Researcher: The target is a bacterial DinB-like domain-containing protein: MTMPQEERDRIRSYLVTVANRLSIPELVEKVRQDVLPLREAALAVPAERFSERPAPGEWSAAEVLGHVLEMNEWGADAIEAVLEERPLPAPPSDEVGATARQLPESAEAFWAAFEPRREALLARVLRTEGNEHLDRKLRHPFFGDLSWREWLLFMRVHDLDHLRQVQAIARAFGAST

The starting design is a 63-residue minibinder: SEIERFLRAWFGYPAGADLSSLDEDSSYNFLRLRRRAARYRLTPDEIEAYLDDPEATEAALRR

The predicted pose of the binder on its target:
Amino acid sequence: MTMPQEERDRIRSYLVTVANRLSIPELVEKVRQDVLPLREAALAVPAERFSERPAPGEWSAAEVLGHVLEMNEWGADAIEAVLEERPLPAPPSDEVGATARQLPESAEAFWAAFEPRREALLARVLRTEGNEHLDRKLRHPFFGDLSWREWLLFMRVHDLDHLRQVQAIARAFGAST
Amino acid sequence: SEIERFLRAWFGYPAGADLSSLDEDSSYNFLRLRRRAARYRLTPDEIEAYLDDPEATEAALRR
């Protein structure tokens, strides 16, 4: 499928405009504000059905949240590599449904892995003046080259997309009572 | 296909799904956001508002 340039450019314009306008404390708060809803959505999935796919071809909560963990870890590693002038990590797998990490077996296991890594990233970002290494780009396969600030804001978009996905899974299992 | 692989890898779309046939009621927020942003010419601030409260923004856009 070829996506229209207009659709890509509108979302890219959001990332570039907002990530570069906010102060570092404001950017961190923007990214942080959606983390608790993600925890709450994970907890809303019935524990005994956490690894159950709600329908053929749909991911389970475990699969969705395992993907969220992998992308959080990769994004955090990539941003920190830029800030610390280290080689970039290898790109994530592009296989559908695949992840390099063990899937979380519960909402509690998800949160125990997710929160510390995210907060370490945000703490590192808070130590910046905000303009370090902006010329060293991170290649996004859809949006093209992004600075580490813009990539950080993209992680918010990604979190919010999967938040809705997990909420839908929780509703699907509640509706089948 | 590079873009298709990305959408499947990063947003969990099913293998073999025809991405052009996914409708506006899809659970995949990113597809809805990108189409709405283009269709209604959303500014960066309007996209921010959509991300903050998709349901209120969707209600305001439906007419």

Where does it sit?

Modeller: Binder helix 1 lies against target loops around Asp94 and Phe142. Helix 2 meets target Glu7, Ile11 and Asp161, while helix 3 covers target Tyr14 and nearby basic residues. All structures and binding outcomes here are computed, not measured.

Researcher: What does swapping binder arginine 32 to lysine, in helix 2, do?

Modeller: Predicted affinity is essentially unchanged. Arg32 sits near the like-charged target Arg164, whereas lysine finds no lasting partner. Easing that apparent repulsion brings no clear benefit, so the starting design stays.

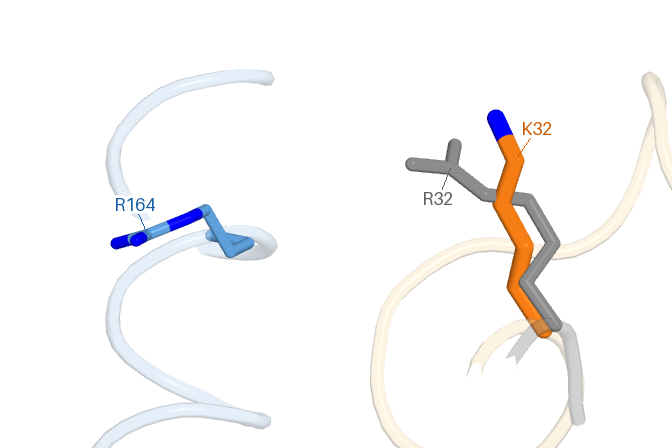
Arginine 32 to lysine near target Arg164, with the old side chain gray, the new one orange and the target blue. Only one of the repeated predictions is pictured each time, with dashes for its possible hydrogen bonds; some don't hold up in repeat predictions, and the text doesn't count them.

Researcher: And aspartate 52 to methionine, in helix 3?

Modeller: This mutant ranks far lower and is dropped. Asp52 forms a salt bridge with target Arg156, which neutral methionine cannot replace. That loss may be responsible, but the mutant cannot be placed reliably on the target, so its contacts are unknown.

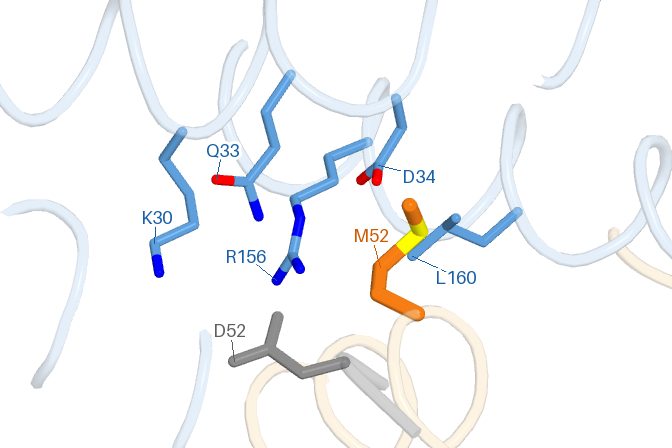
Aspartate 52 to methionine, overlaid on the earlier pose, with target Lys30, Arg156 and Leu160.

Researcher: What about alanine 9 to threonine, in helix 1?

Modeller: Predicted affinity increases, making this the best design so far. Alanine rests against target Asp94. Threonine keeps that contact and adds a hydrogen bond to the Asp94 backbone, so its hydroxyl plausibly helps secure this loop. Binder Arg5 also gains packing against target Val96.

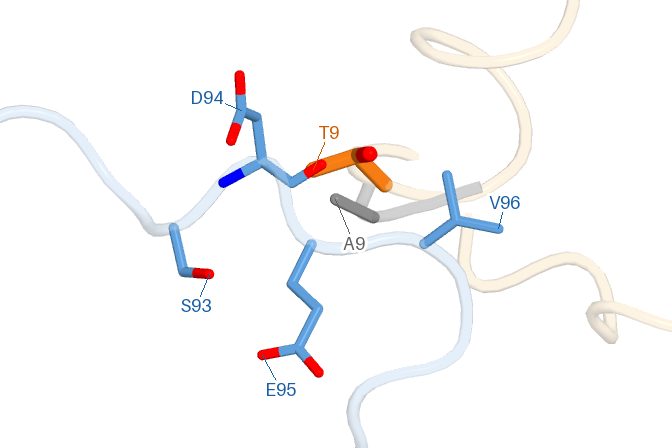
Alanine 9 to threonine beside target Ser93, Asp94, Glu95 and Val96.

Researcher: With Thr9 in place, how does glycine 16 to serine fare, in the loop after helix 1?

Modeller: It ranks about level and is not kept. Glycine has no consistent target contact, and serine only grazes target Gly57.

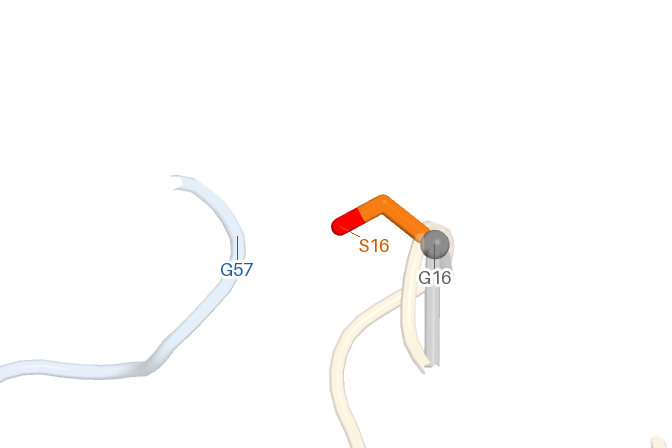
Glycine 16 to serine near target Gly57.

Researcher: And arginine 8 to tyrosine, in helix 1?

Modeller: The mutant underperforms in silico, so Arg8 stays. Arginine lies against target Val96, which tyrosine hardly reaches, and binder Arg5 loses its Val96 contact too. A long, flexible side chain may follow this loop better than a rigid ring.

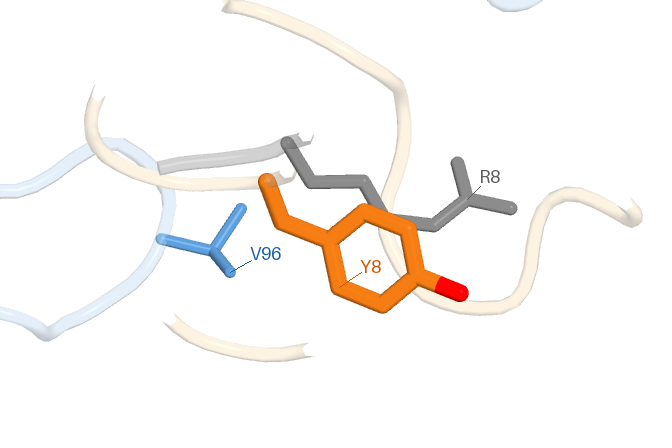
Arginine 8 to tyrosine beside target Val96.

Researcher: What happens with arginine 34 to methionine, in helix 2?

Modeller: It ranks higher and is carried forward. Arginine packs against target Glu7 and forms a salt bridge with it. Methionine gives up the bridge but keeps the packing, and also reaches target Ile11 and Phe142. Covering those hydrophobic residues probably outweighs the lost charge pair.

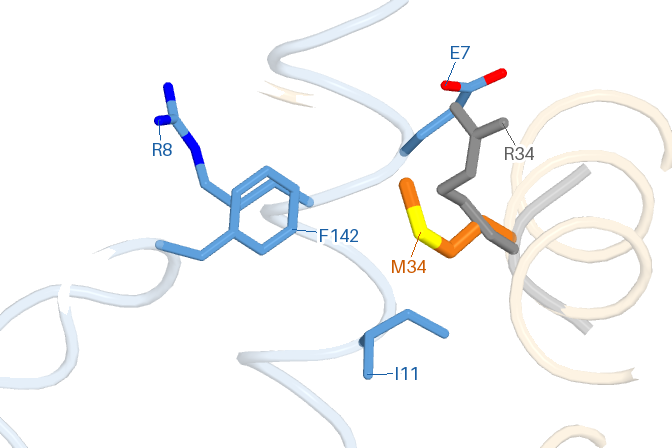
Arginine 34 to methionine among target Glu7, Arg8, Ile11 and Phe142.

Researcher: How about leucine 42 to valine, in the loop between helices 2 and 3?

Modeller: Predicted affinity decreases, and leucine is retained. Leu42 makes a backbone hydrogen bond with target Arg10. With valine, only a faint contact remains and the binder shifts position. Branching close to the backbone may disfavor the loop shape that bond needs.

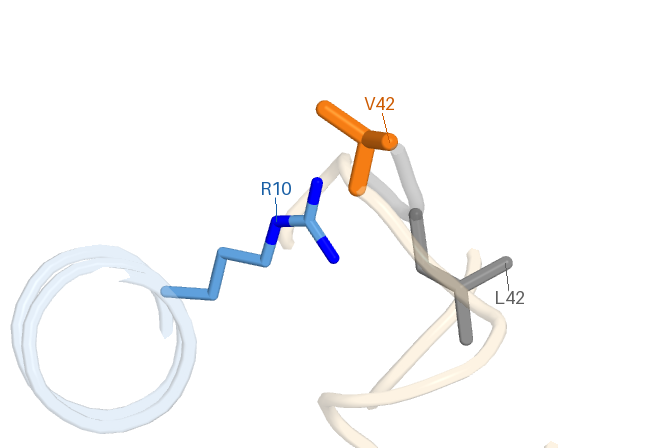
Leucine 42 to valine beside target Arg10.

Researcher: What does glycine 16 to serine do now that Met34 is present?

Modeller: Predicted affinity holds about steady, so glycine remains. Serine brushes target Pro56, where glycine has no regular partner. Binder Thr9 loses its hydrogen bond to target Asp94 without evident cost.

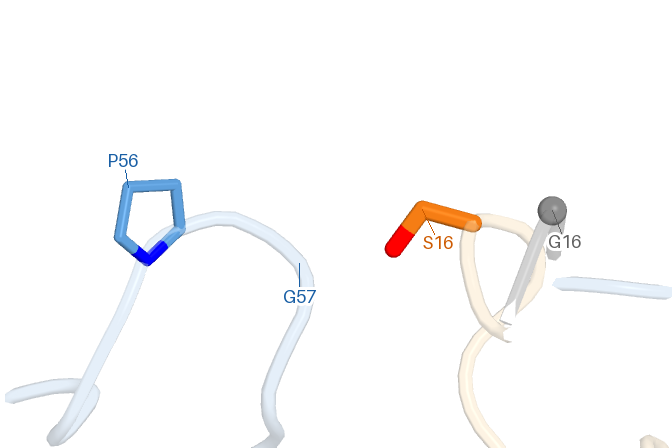
Glycine 16 to serine near target Pro56 and Gly57.

Researcher: And asparagine 29 to leucine, in helix 2?

Modeller: This mutant outperforms the best design so far in silico and replaces it. The backbone hydrogen bond to target Asp161 survives, and leucine packs against target Leu160, Asp161 and Arg164. Even charged residues offer carbon surfaces, which may suit a nonpolar neighbor.

Other changes could contribute. Binder Tyr13 gains a hydrogen bond to target Asp161, and binder Arg35 and Glu55 form salt bridges with target Glu7 and Arg164, respectively, although the Thr9 hydrogen bond disappears.

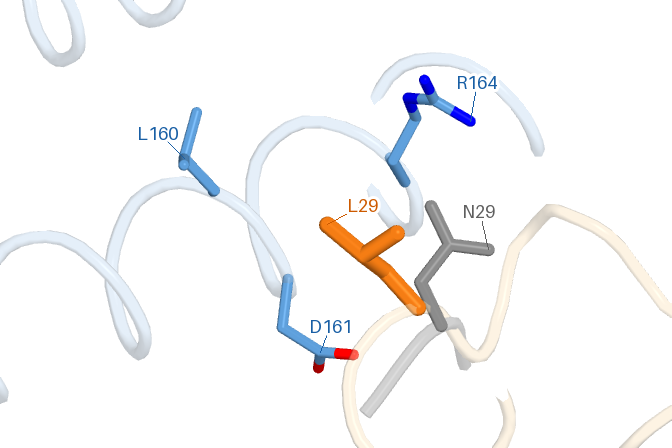
Asparagine 29 to leucine with target Leu160, Asp161 and Arg164.

Researcher: And glycine 16 to serine on the Leu29 design?

Modeller: The ranking is again much the same, and the swap is left out. Neither residue holds a contact with the target, suggesting that this loop position contributes little.

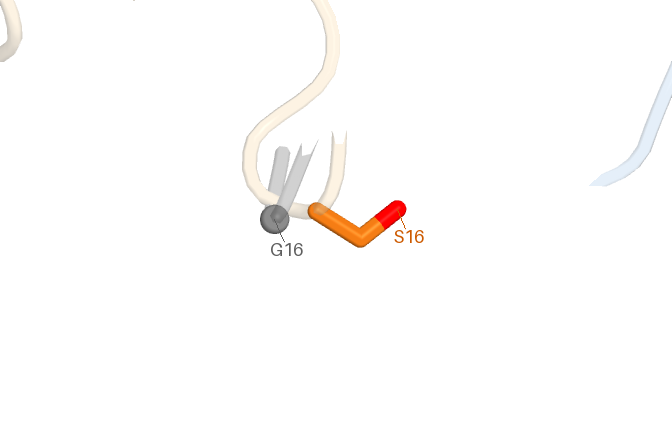
Glycine 16 to serine, with no target residue near enough to show.

Researcher: What about serine 27 to proline, in the loop before helix 2?

Modeller: Predicted affinity increases, and proline is kept. Serine only skims target Asp161, Arg164, Gln165 and Ala168, whereas proline settles against Gln165. Its ring may also stiffen the loop. Farther away, binder Arg8 gains a backbone-to-backbone hydrogen bond with target Gly97, while binder Trp10 loses contacts with target Met71, Phe154 and His158, so the effect may not be purely local.

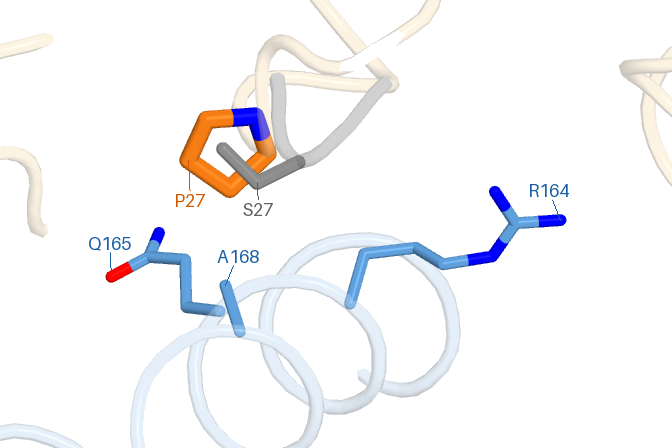
Serine 27 to proline beside target Arg164, Gln165 and Ala168.

Researcher: How does leucine 33 to phenylalanine fare, in helix 2?

Modeller: It underperforms badly in silico and is discarded. Both side chains lie against target Ile11, so that contact does not explain the drop. The larger ring may disturb the wider fit, since binder Ile3 loses target Glu7 and binder Arg8 loses its bond to target Gly97.

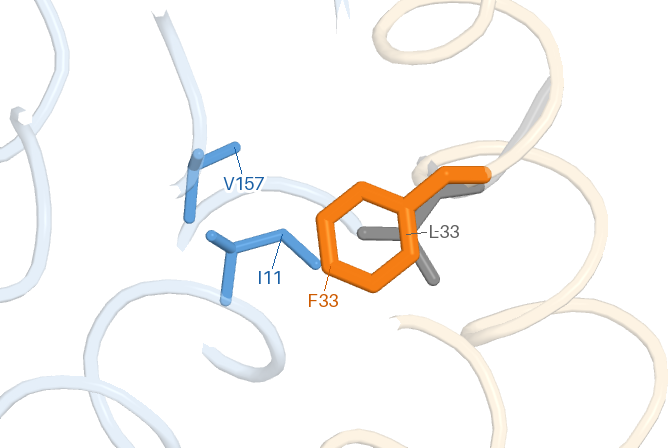
Leucine 33 to phenylalanine with target Ile11 and Val157.

Researcher: And leucine 42 to tyrosine, in the loop after helix 2?

Modeller: The mutant ranks lower, so Leu42 stays. Like valine, tyrosine trades the backbone hydrogen bond with target Arg10 for a glancing contact. Since both a smaller and a larger residue lose it, leucine's shape seems to help position this backbone.

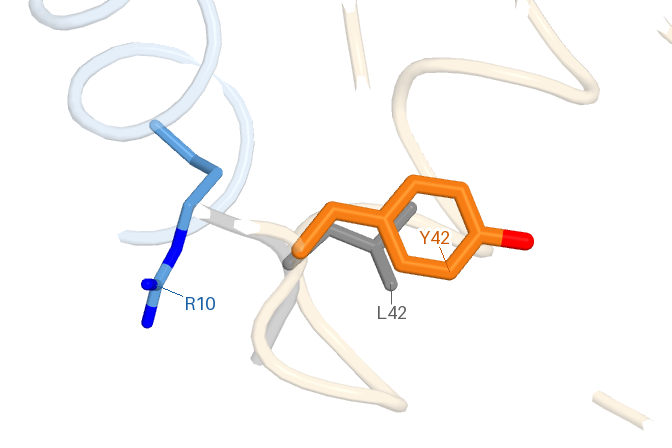
Leucine 42 to tyrosine beside target Arg10.

Researcher: What comes of isoleucine 47 to phenylalanine, in helix 3?

Modeller: Predicted affinity decreases sharply, and isoleucine is retained. It fits against target Arg10 and Tyr14. Phenylalanine keeps Tyr14 but meets Ile11 instead of Arg10, while binder Ile3 loses target Pro4 and Glu7. The ring is probably too bulky to preserve the original fit along this target helix.

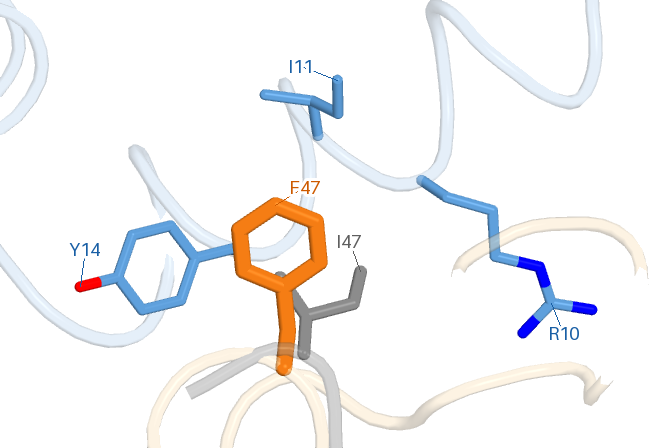
Isoleucine 47 to phenylalanine among target Arg10, Ile11 and Tyr14.

Researcher: How about arginine 32 to tyrosine, in helix 2?

Modeller: It ranks far lower and is set aside. Tyrosine removes the like-charge pairing with target Arg164 and makes no stable contact. Lysine also lacks a contact yet is tolerated in the starting design, so the local contacts leave this unexplained. A flexible, charged residue may suit the binder itself here.

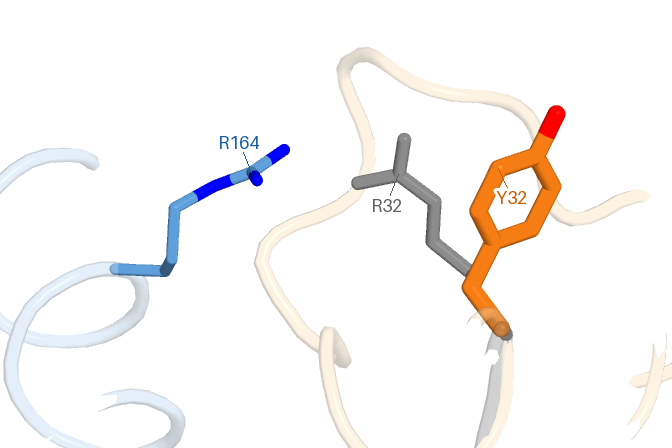
Arginine 32 to tyrosine near target Arg164.

Researcher: And proline 14 to leucine, in the loop after helix 1?

Modeller: The swap underperforms in silico, so proline remains. Pro14 nestles against target Glu58 and Trp59, whereas leucine meets Gly57 instead. Proline often packs well against aromatic rings and restrains the backbone, and losing either feature could matter.

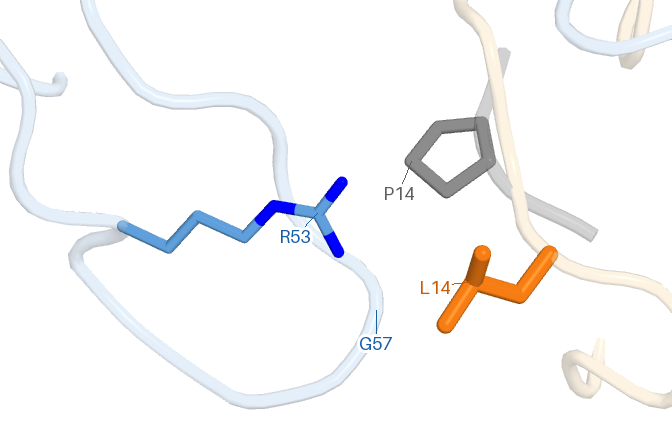
Proline 14 to leucine, with the old binder overlaid on the new pose, near target Arg53 and Gly57.

Researcher: Which design is best overall?

Modeller: The one combining alanine 9 to threonine, arginine 34 to methionine, asparagine 29 to leucine and serine 27 to proline. It ranks far higher than the start, and its interface is predicted with confidence.

Its sequence is: SEIERFLRTWFGYPAGADLSSLDEDSPYLFLRLMRRAARYRLTPDEIEAYLDDPEATEAALRR

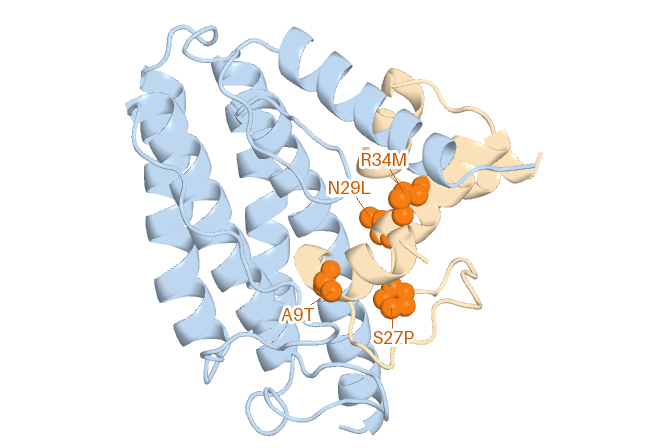
The final complex, with the target pale blue, the binder pale orange and the changed side chains Thr9, Pro27, Leu29 and Met34 as orange spheres.

Researcher: What does this target want from a binder?

Modeller: The predictions favor moderately sized, largely nonpolar side chains: Met34 against target Ile11 and Phe142, Leu29 against target Leu160 and Arg164, and Pro27 against target Gln165. Along the target's Asp94 to Gly97 loop, they favor small, polar Thr9 and flexible Arg8.

Binder Phe6, Trp10, Phe11 and Phe30 supply aromatic packing, though no swap tests them. Acidic binder Asp45, Glu48 and Asp52 pair with the target's basic Arg21, Lys30 and Arg156.

The predictions argue against aromatic replacements at binder positions 8, 32, 33, 42 and 47, and against trading Asp52 for methionine. They also favor keeping Pro14 beside target Trp59, and Leu42 with its backbone bond to target Arg10.